Scientist: The target is a bacterial HEPN domain-containing protein: MLLEEGDYESSVSRTYYAMFYAAEAVLLIKNLSFSSHRGVISAFGEHFIKTDIFPRDLGKEFNRAFEKRQLGDYEYTCVISKEEAREILEKGKDFVVKITEYLKDAKYM
The starting binder is a nanobody, numbered sequentially along its chain: EVQLVESGGGLVQAGGSLRLSCVASGITTPLEFMAWYRQPPGNERDWVATIFFVRRRAADSVKGRFTVSRDNAKNTLYLQMNSLEPEDTATYYCWDFFFDIWGQGTLVTVSS

Predicted starting complex, target first:
């Protein structure tokens, strides 16, 4: 039972890092890079959410994934439900897809 | 149905090199976000390297020795492993973010 709980935390962690790497890619268009996770999240919000380039839900889900990954890292007995892990994964896919489409449309590859 | 199949593993002497392949089938568009993981015997699966578009990252433990790359014409992800050490012994898995699927793995054994 505890081993299955670790699987959900692992899924959330992988999802967060995928979102993080995608956010870094789009921030490089503006010649921005950061040494901290919070710096990346804050800059993504400032440059791509507050400017309405991406829907506000993307910023919300990026913060959510970061916070849930933090909880898993510090509380190994903390349970992330199957339903929450699934939702984070689905929102993470949407996040990465929207960034991918933006990069392709703007030819910033 | 999308499937990932790893190959290229085997027994190699310390200091040697191997190139792992991960062939994706059942796709009509390139898989833009993929990674390599490895599971040492009796241990958890660890991240090794990630590719997102042209951007690549590798874990500090393999940085400078391992290189991830992709050939879109062959729908194949590669992991070039150089200067192999016994600590690199593991089953290596490729993973796709979008479909959240894993290959079956390919065993790499590095002898001293």
């Amino acid at each position: 039972m505890l081993l299955e709980e670790g699987d959900y935390e692992s899924s959330v962690s992988r999802t967060y890092y995928a979102m993080f790497y995608a956010a870094e890619a789009v921030l490089l268009i503006k010649n921005l890079s950061f040494s901290s996770h919070r710096g990346v999240i804050s800059a993504f919000g400032e440059h791509f959410i507050k400017t309405d380039i991406f829907p506000r839900d993307l910023g919300k889900e990026f913060n959510r994934a970061f916070e849930k990954r933090q909880l898993g890292d510090y509380e190994y007995t903390c349970v992330i439900s199957k339903e929450e892990a699934r939702e984070i994964l689905e929102k993470g896919k949407d996040f990465v897809v929207k960034i991918t489409e933006y990069l392709k449309d703007a030819k910033y590859m | 149905e999308v499937q990932l199949v790893e190959s290229g593993g085997g027994l190699v002497q310390a200091g040697g090199s191997l190139r792992l392949s991960c062939v994706a089938s059942g796709i009509t568009t390139p898989l833009e976000f993929m990674a390599w993981y490895r599971q040492p015997p009796g241990n958890e699966r660890d991240w090794v390297a990630t590719i997102f578009f042209v951007r690549r990252r590798a874990a500090d433990s393999v940085k400078g020795r391992f290189t991830v790359s992709r050939d879109n014409a062959k729908n194949t992800l590669y992991l070039q492993m150089n200067s192999l050490e016994p600590e690199d012994t593991a089953t290596y898995y490729c993973w796709d973010f979008f479909f959240d699927i894993w290959g079956q793995g390919t065993l790499v054994t590095v002898s001293s």
How does it sit?

Colleague: Against a mostly helical surface. Its CDR2 residues Phe52 and Phe53 cover a largely nonpolar stretch including the target's Ala22, Ala25, Val96 and Leu103, while CDR3's Phe97 lies between the target's Ala18 and Gly92. Binder Glu32, Arg57 and Asp100 form salt bridges with target Lys104, Glu24 and Arg14, respectively. Nothing here is measured in a lab; structures and outcomes alike are computer predictions.

Scientist: In the first round, does Phe52Gln increase binding, decrease it or leave it unchanged?

Colleague: Predicted binding decreases sharply. Phe52 touches the target's Tyr21, Ala22, Ala25, Val96 and Leu103, whereas the glutamine variant cannot be placed reliably. A polar amide probably suits that greasy patch poorly. Phe52 stays.

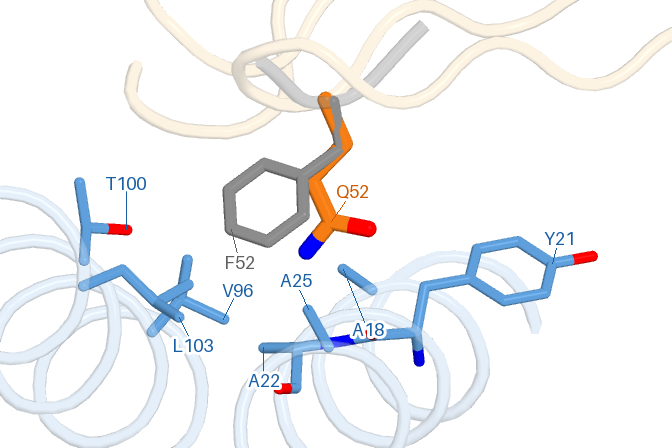
Phe52Gln near target Ala22, Val96 and Leu103, with the old side chain gray, the new orange and target residues blue. In every panel, a dashed line is a polar contact in that particular model; the description keeps to bonds found in a majority of the models.

Scientist: Does Phe33Met, in CDR1, improve affinity?

Colleague: Yes, predicted affinity improves. Methionine keeps the contact with target Ala18 but gives up Tyr21, which the binder's framework Trp47 now reaches. A slimmer, flexible side chain may let its neighbours settle. This becomes the best design so far.

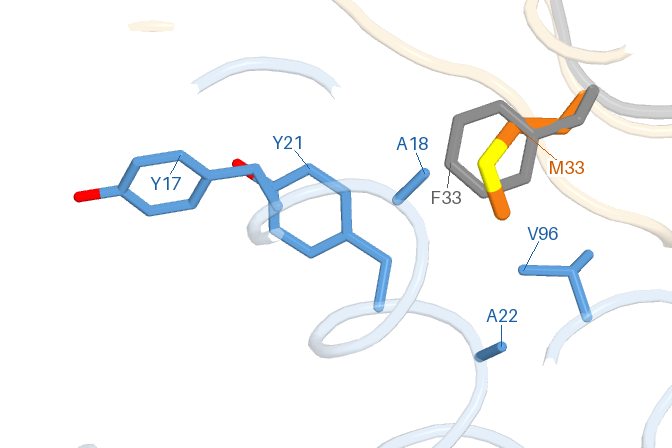
Phe33Met beside target Ala18 and Tyr21.

Scientist: Is Arg55Met, in CDR2, an improvement on that?

Colleague: Yes, a predicted improvement, and it is kept. Arginine, by now bridging to target Glu24 and touching Ala25, gives way to methionine lying against Tyr21. Binder Met33 gains target Ala22, while Asp100 loses target Leu89. Nonpolar packing may be worth more here than the salt bridge.

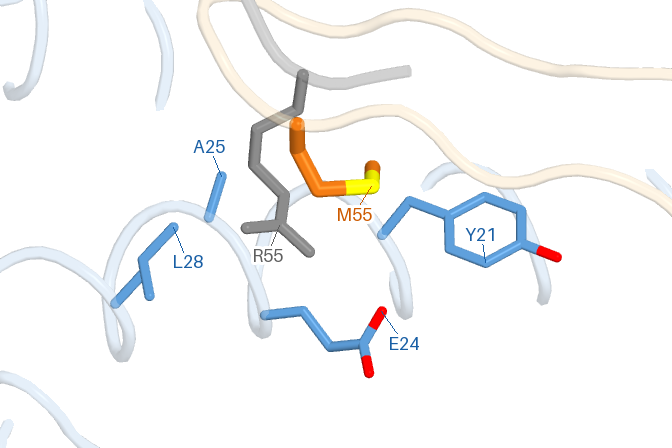
Arg55Met near target Tyr21, Glu24 and Ala25.

Scientist: How would you classify the effect of Phe52Tyr?

Colleague: Decreased binding, as modelled. The tyrosine hydrogen-bonds to target Thr100, including its backbone, but loses Val96 and Ile99, and binder Phe53 lets go of target Met109. The new bonds apparently don't repay the lost packing, so Phe52 remains.

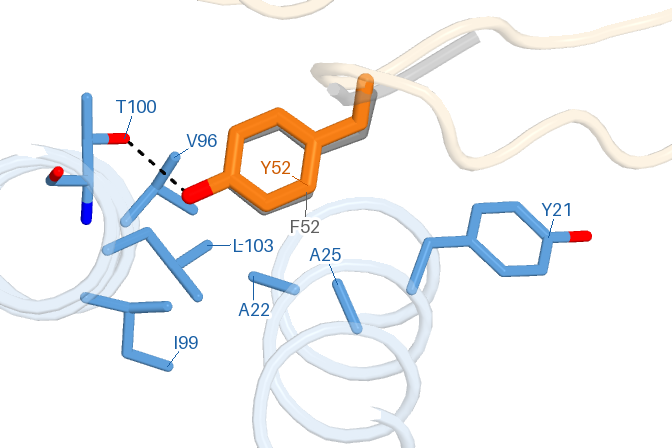
Phe52Tyr among target Val96, Ile99 and Thr100.

Scientist: Does affinity improve with Asp100Arg, in CDR3?

Colleague: No, predicted affinity drops steeply. At this stage the aspartate only grazes target Met1, Arg14 and Leu89, yet arginine leaves no dependable binding arrangement. A long, positive side chain near the target's Arg14 is plausibly repelled. Asp100 stays.

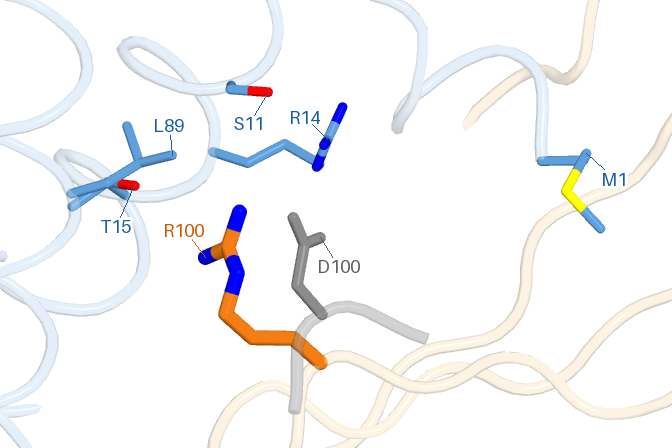
Asp100Arg near target Met1, Arg14 and Leu89.

Scientist: Does Phe97Met beat the best design so far?

Colleague: No, it's a large predicted step backward, and is dropped. Methionine keeps the target's Ala18, Gly92, Lys93 and Val96 but loses Thr15, and binder Met33 loses target Ala22. Those changes look small for such a fall; perhaps a flat, rigid ring fills the space over Gly92 better.

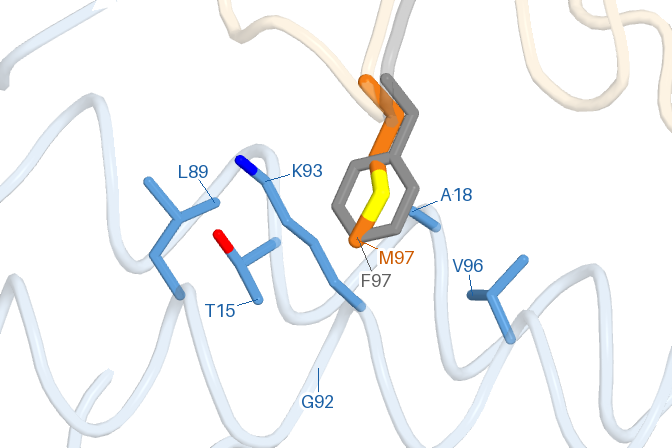
Phe97Met among target Thr15, Ala18 and Gly92.

Scientist: And Phe97Lys: is binding up, down or unchanged?

Colleague: Far down, in the prediction. The ring's snug contacts give way to an uncertain placement of the binder. Lysine probably combines a poor shape with a charge that is costly to bury beside target Lys93. Phe97 stays.

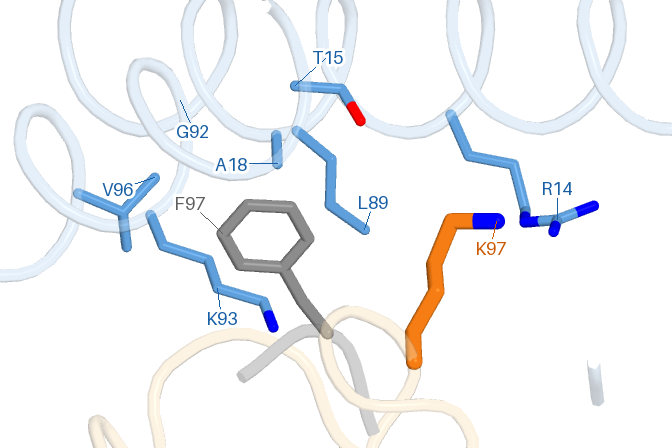
Phe97Lys near target Ala18, Lys93 and Val96.

Scientist: Can you tell me whether Thr50Pro, in CDR2, improves affinity?

Colleague: No, computed affinity drops heavily. Proline touches target Tyr21 just as threonine does, but binder Phe52 loses target Ala22, Ala25 and Val96, with Met33 picking up Val96. Proline's constrained backbone may distort the approach to Phe52, so threonine is retained.

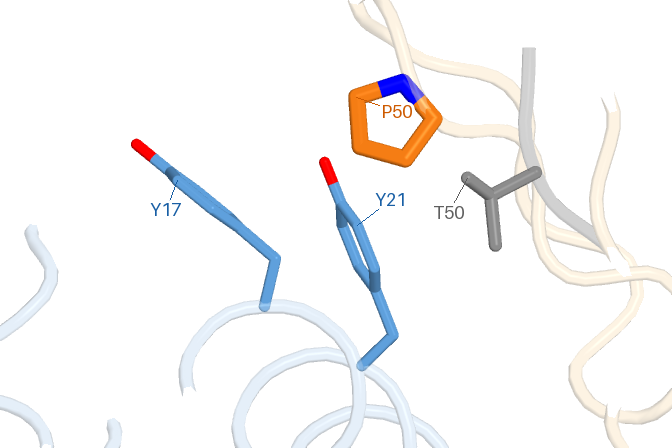
Thr50Pro beside target Tyr17 and Tyr21.

Scientist: Is Phe52Ala an improvement?

Colleague: No, a predicted step backward, so it is set aside. Alanine abandons the ring's patch and touches only target Tyr21. Binder Phe53 shifts onto target Ala22 and Ala25, leaving Lys104, and Met33 moves to target Val96. These neighbours seem to fill the gap only partly.

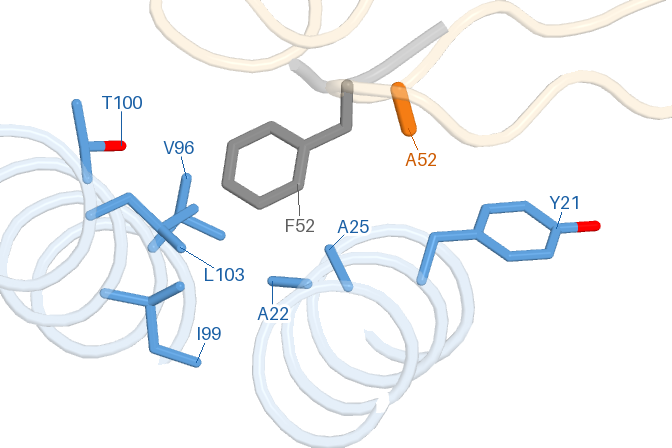
Phe52Ala near target Tyr21, Ala22 and Ala25.

Scientist: Which way does Phe53Leu move binding?

Colleague: Predicted binding increases, making this the best design so far. Leucine keeps target Leu103 and Met109 while releasing Thr100 and Lys104. Binder Phe52 now reaches that threonine, Glu32 regains its salt bridge to that lysine, and Met33 trades target Ala22 for Val96. The smaller side chain may make room for its neighbours.

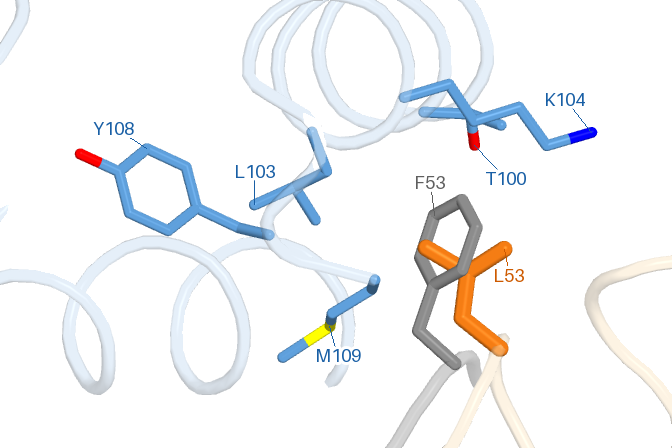
Phe53Leu beside target Leu103, Lys104 and Met109.

Scientist: Does Val54Leu, next along CDR2, raise affinity?

Colleague: No, predicted affinity is about steady. Valine only brushes target Met109, and leucine rests against it more fully. Extra contact at this edge seems to count for little, and Val54 stays.

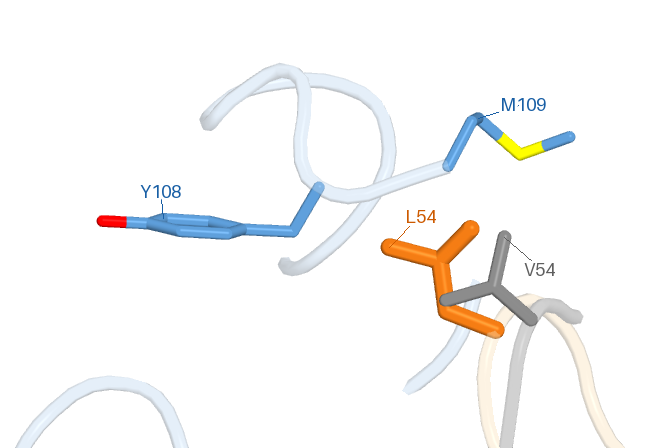
Val54Leu near target Tyr108 and Met109.

Scientist: Is the Phe97Tyr variant better than the best design so far?

Colleague: No, it's predicted to be much worse. Tyrosine keeps most of the ring's contacts, no longer packs against target Gly92, and hydrogen-bonds to the backbone of Gly92 and Lys93. The contacts alone don't explain the size of the loss, though the hydroxyl may crowd a tight site. Phenylalanine remains.

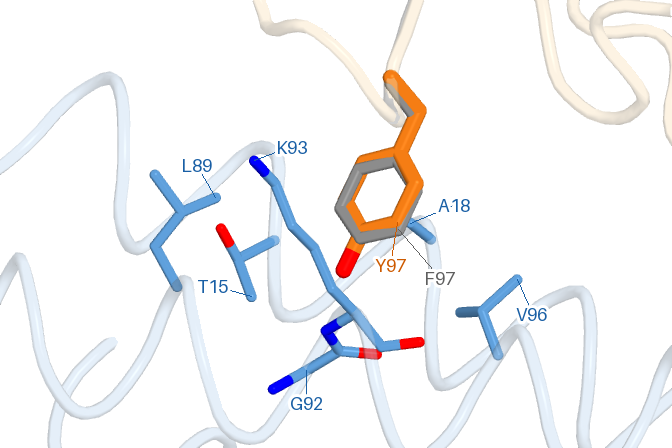
Phe97Tyr beside target Gly92 and Lys93.

Scientist: How do you classify Arg57Tyr, in CDR2?

Colleague: Essentially unchanged, by prediction. Both residues lie against target Tyr21, and tyrosine swaps the Glu24 salt bridge for a hydrogen bond to Tyr21's backbone. Binder Met55 gains a contact, while Met33, Thr50 and Phe52 each shed one. The trade appears even, and Arg57 stays.

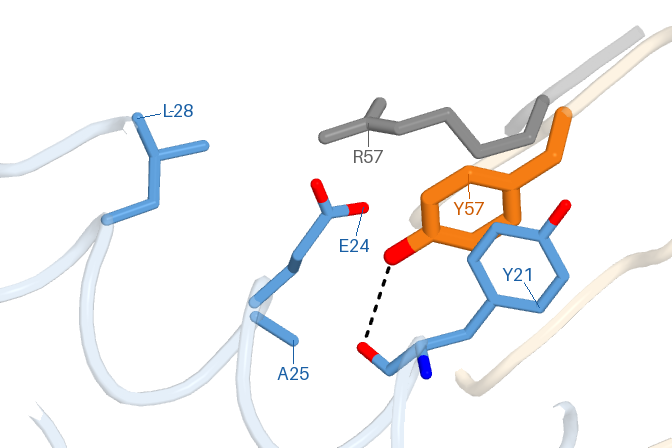
Arg57Tyr near target Tyr21 and Glu24.

Scientist: Now that the binder carries Leu53, does Phe52Tyr improve affinity?

Colleague: No, modelled affinity holds roughly steady. Tyrosine again hydrogen-bonds to target Thr100 and loses Ile99, but this time keeps Val96. That may be why the earlier penalty disappears: a mutation's effect can depend on its neighbours. With no gain, Phe52 stays.

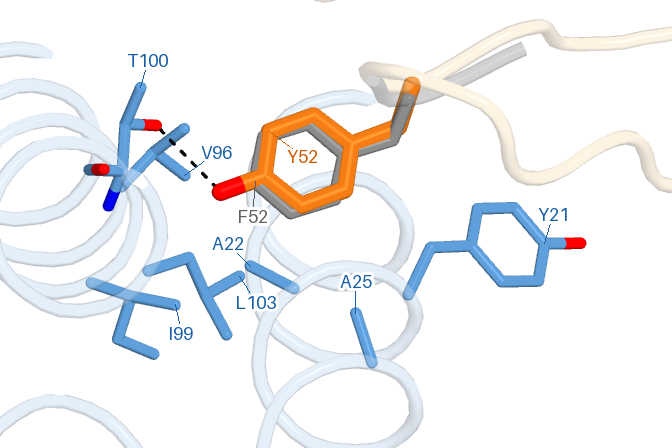
Phe52Tyr near target Val96, Thr100 and Leu103.

Scientist: Is Phe52Gly an improvement?

Colleague: No, a major predicted step backward. Glycine makes no lasting contact with the target, and binder Val54 reaching target Leu103 seems little compensation. Removing the ring probably leaves the patch uncovered and loosens the loop. The mutation is discarded.

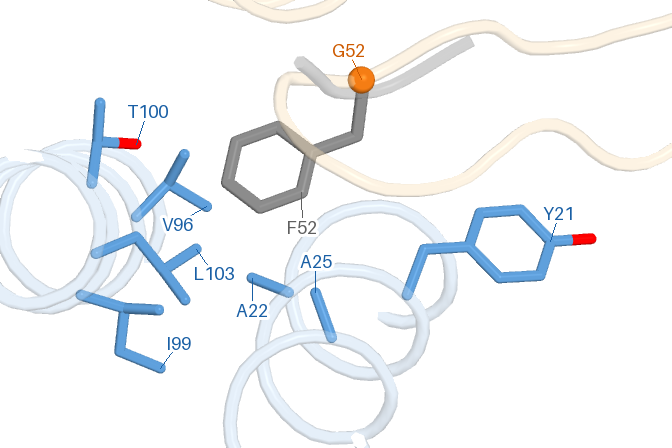
Phe52Gly near target Ala22, Val96 and Leu103.

Scientist: Does Phe98Tyr, in CDR3, increase binding, decrease it or neither?

Colleague: Predicted binding is about unchanged. Either residue lies against target Lys93 and Val97 and hydrogen-bonds to Lys93 through its own backbone. The hydroxyl finds no new partner on the target, and Phe98 is kept.

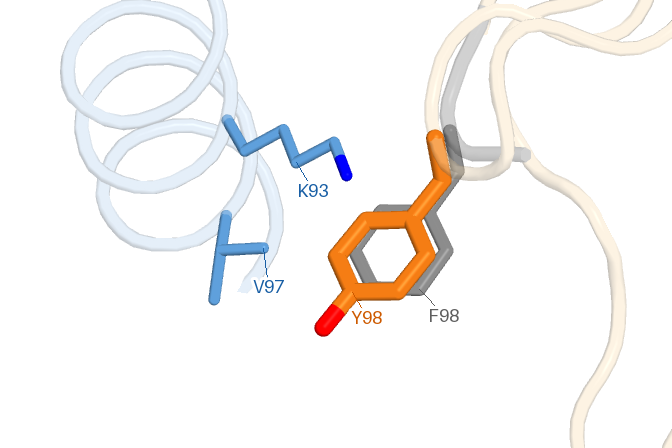
Phe98Tyr beside target Lys93 and Val97.

Scientist: Which design is best overall?

Colleague: The one carrying Phe33Met, Arg55Met and Phe53Leu, predicted to bind far better than the start, with a confidently modelled interface: EVQLVESGGGLVQAGGSLRLSCVASGITTPLEMMAWYRQPPGNERDWVATIFLVMRRAADSVKGRFTVSRDNAKNTLYLQMNSLEPEDTATYYCWDFFFDIWGQGTLVTVSS

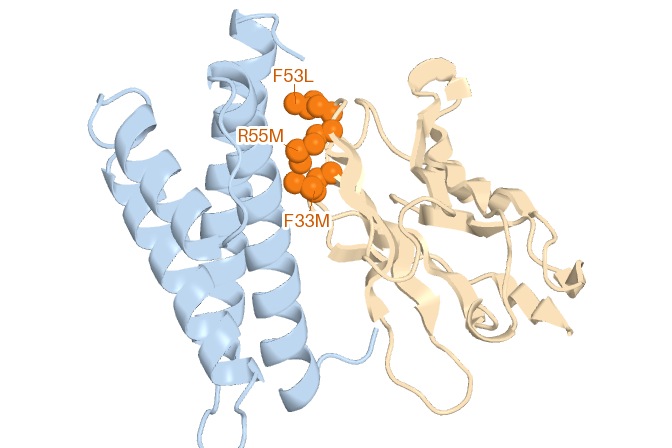
The final complex, with the target pale blue, the binder pale orange and side chains that differ from the start as orange spheres.

Scientist: What does this target want from a binder?

Colleague: The predictions favor two aromatic anchors. Binder position 97 wants phenylalanine against the target's Thr15, Ala18, Gly92, Lys93 and Val96; methionine, lysine and even tyrosine fare far worse. Position 52 wants a ring over the target's Ala22, Ala25, Val96 and Leu103, preferably phenylalanine, with tyrosine matching it only in the design carrying Leu53.

Around these anchors, the predictions favor nonpolar, non-aromatic side chains: methionine at binder positions 33 and 55, and leucine at 53. Binder positions 54, 57 and 98 tolerate the alternatives tried. The final model also pairs binder Glu32 with target Lys104, and binder Asp100 with target Arg14, which the binder's Tyr37, Trp95 and Trp102 also contact. Avoid arginine at binder position 100, proline at 50, and glutamine or tiny residues at 52, and don't assume that an added hydrogen bond pays for disturbed packing.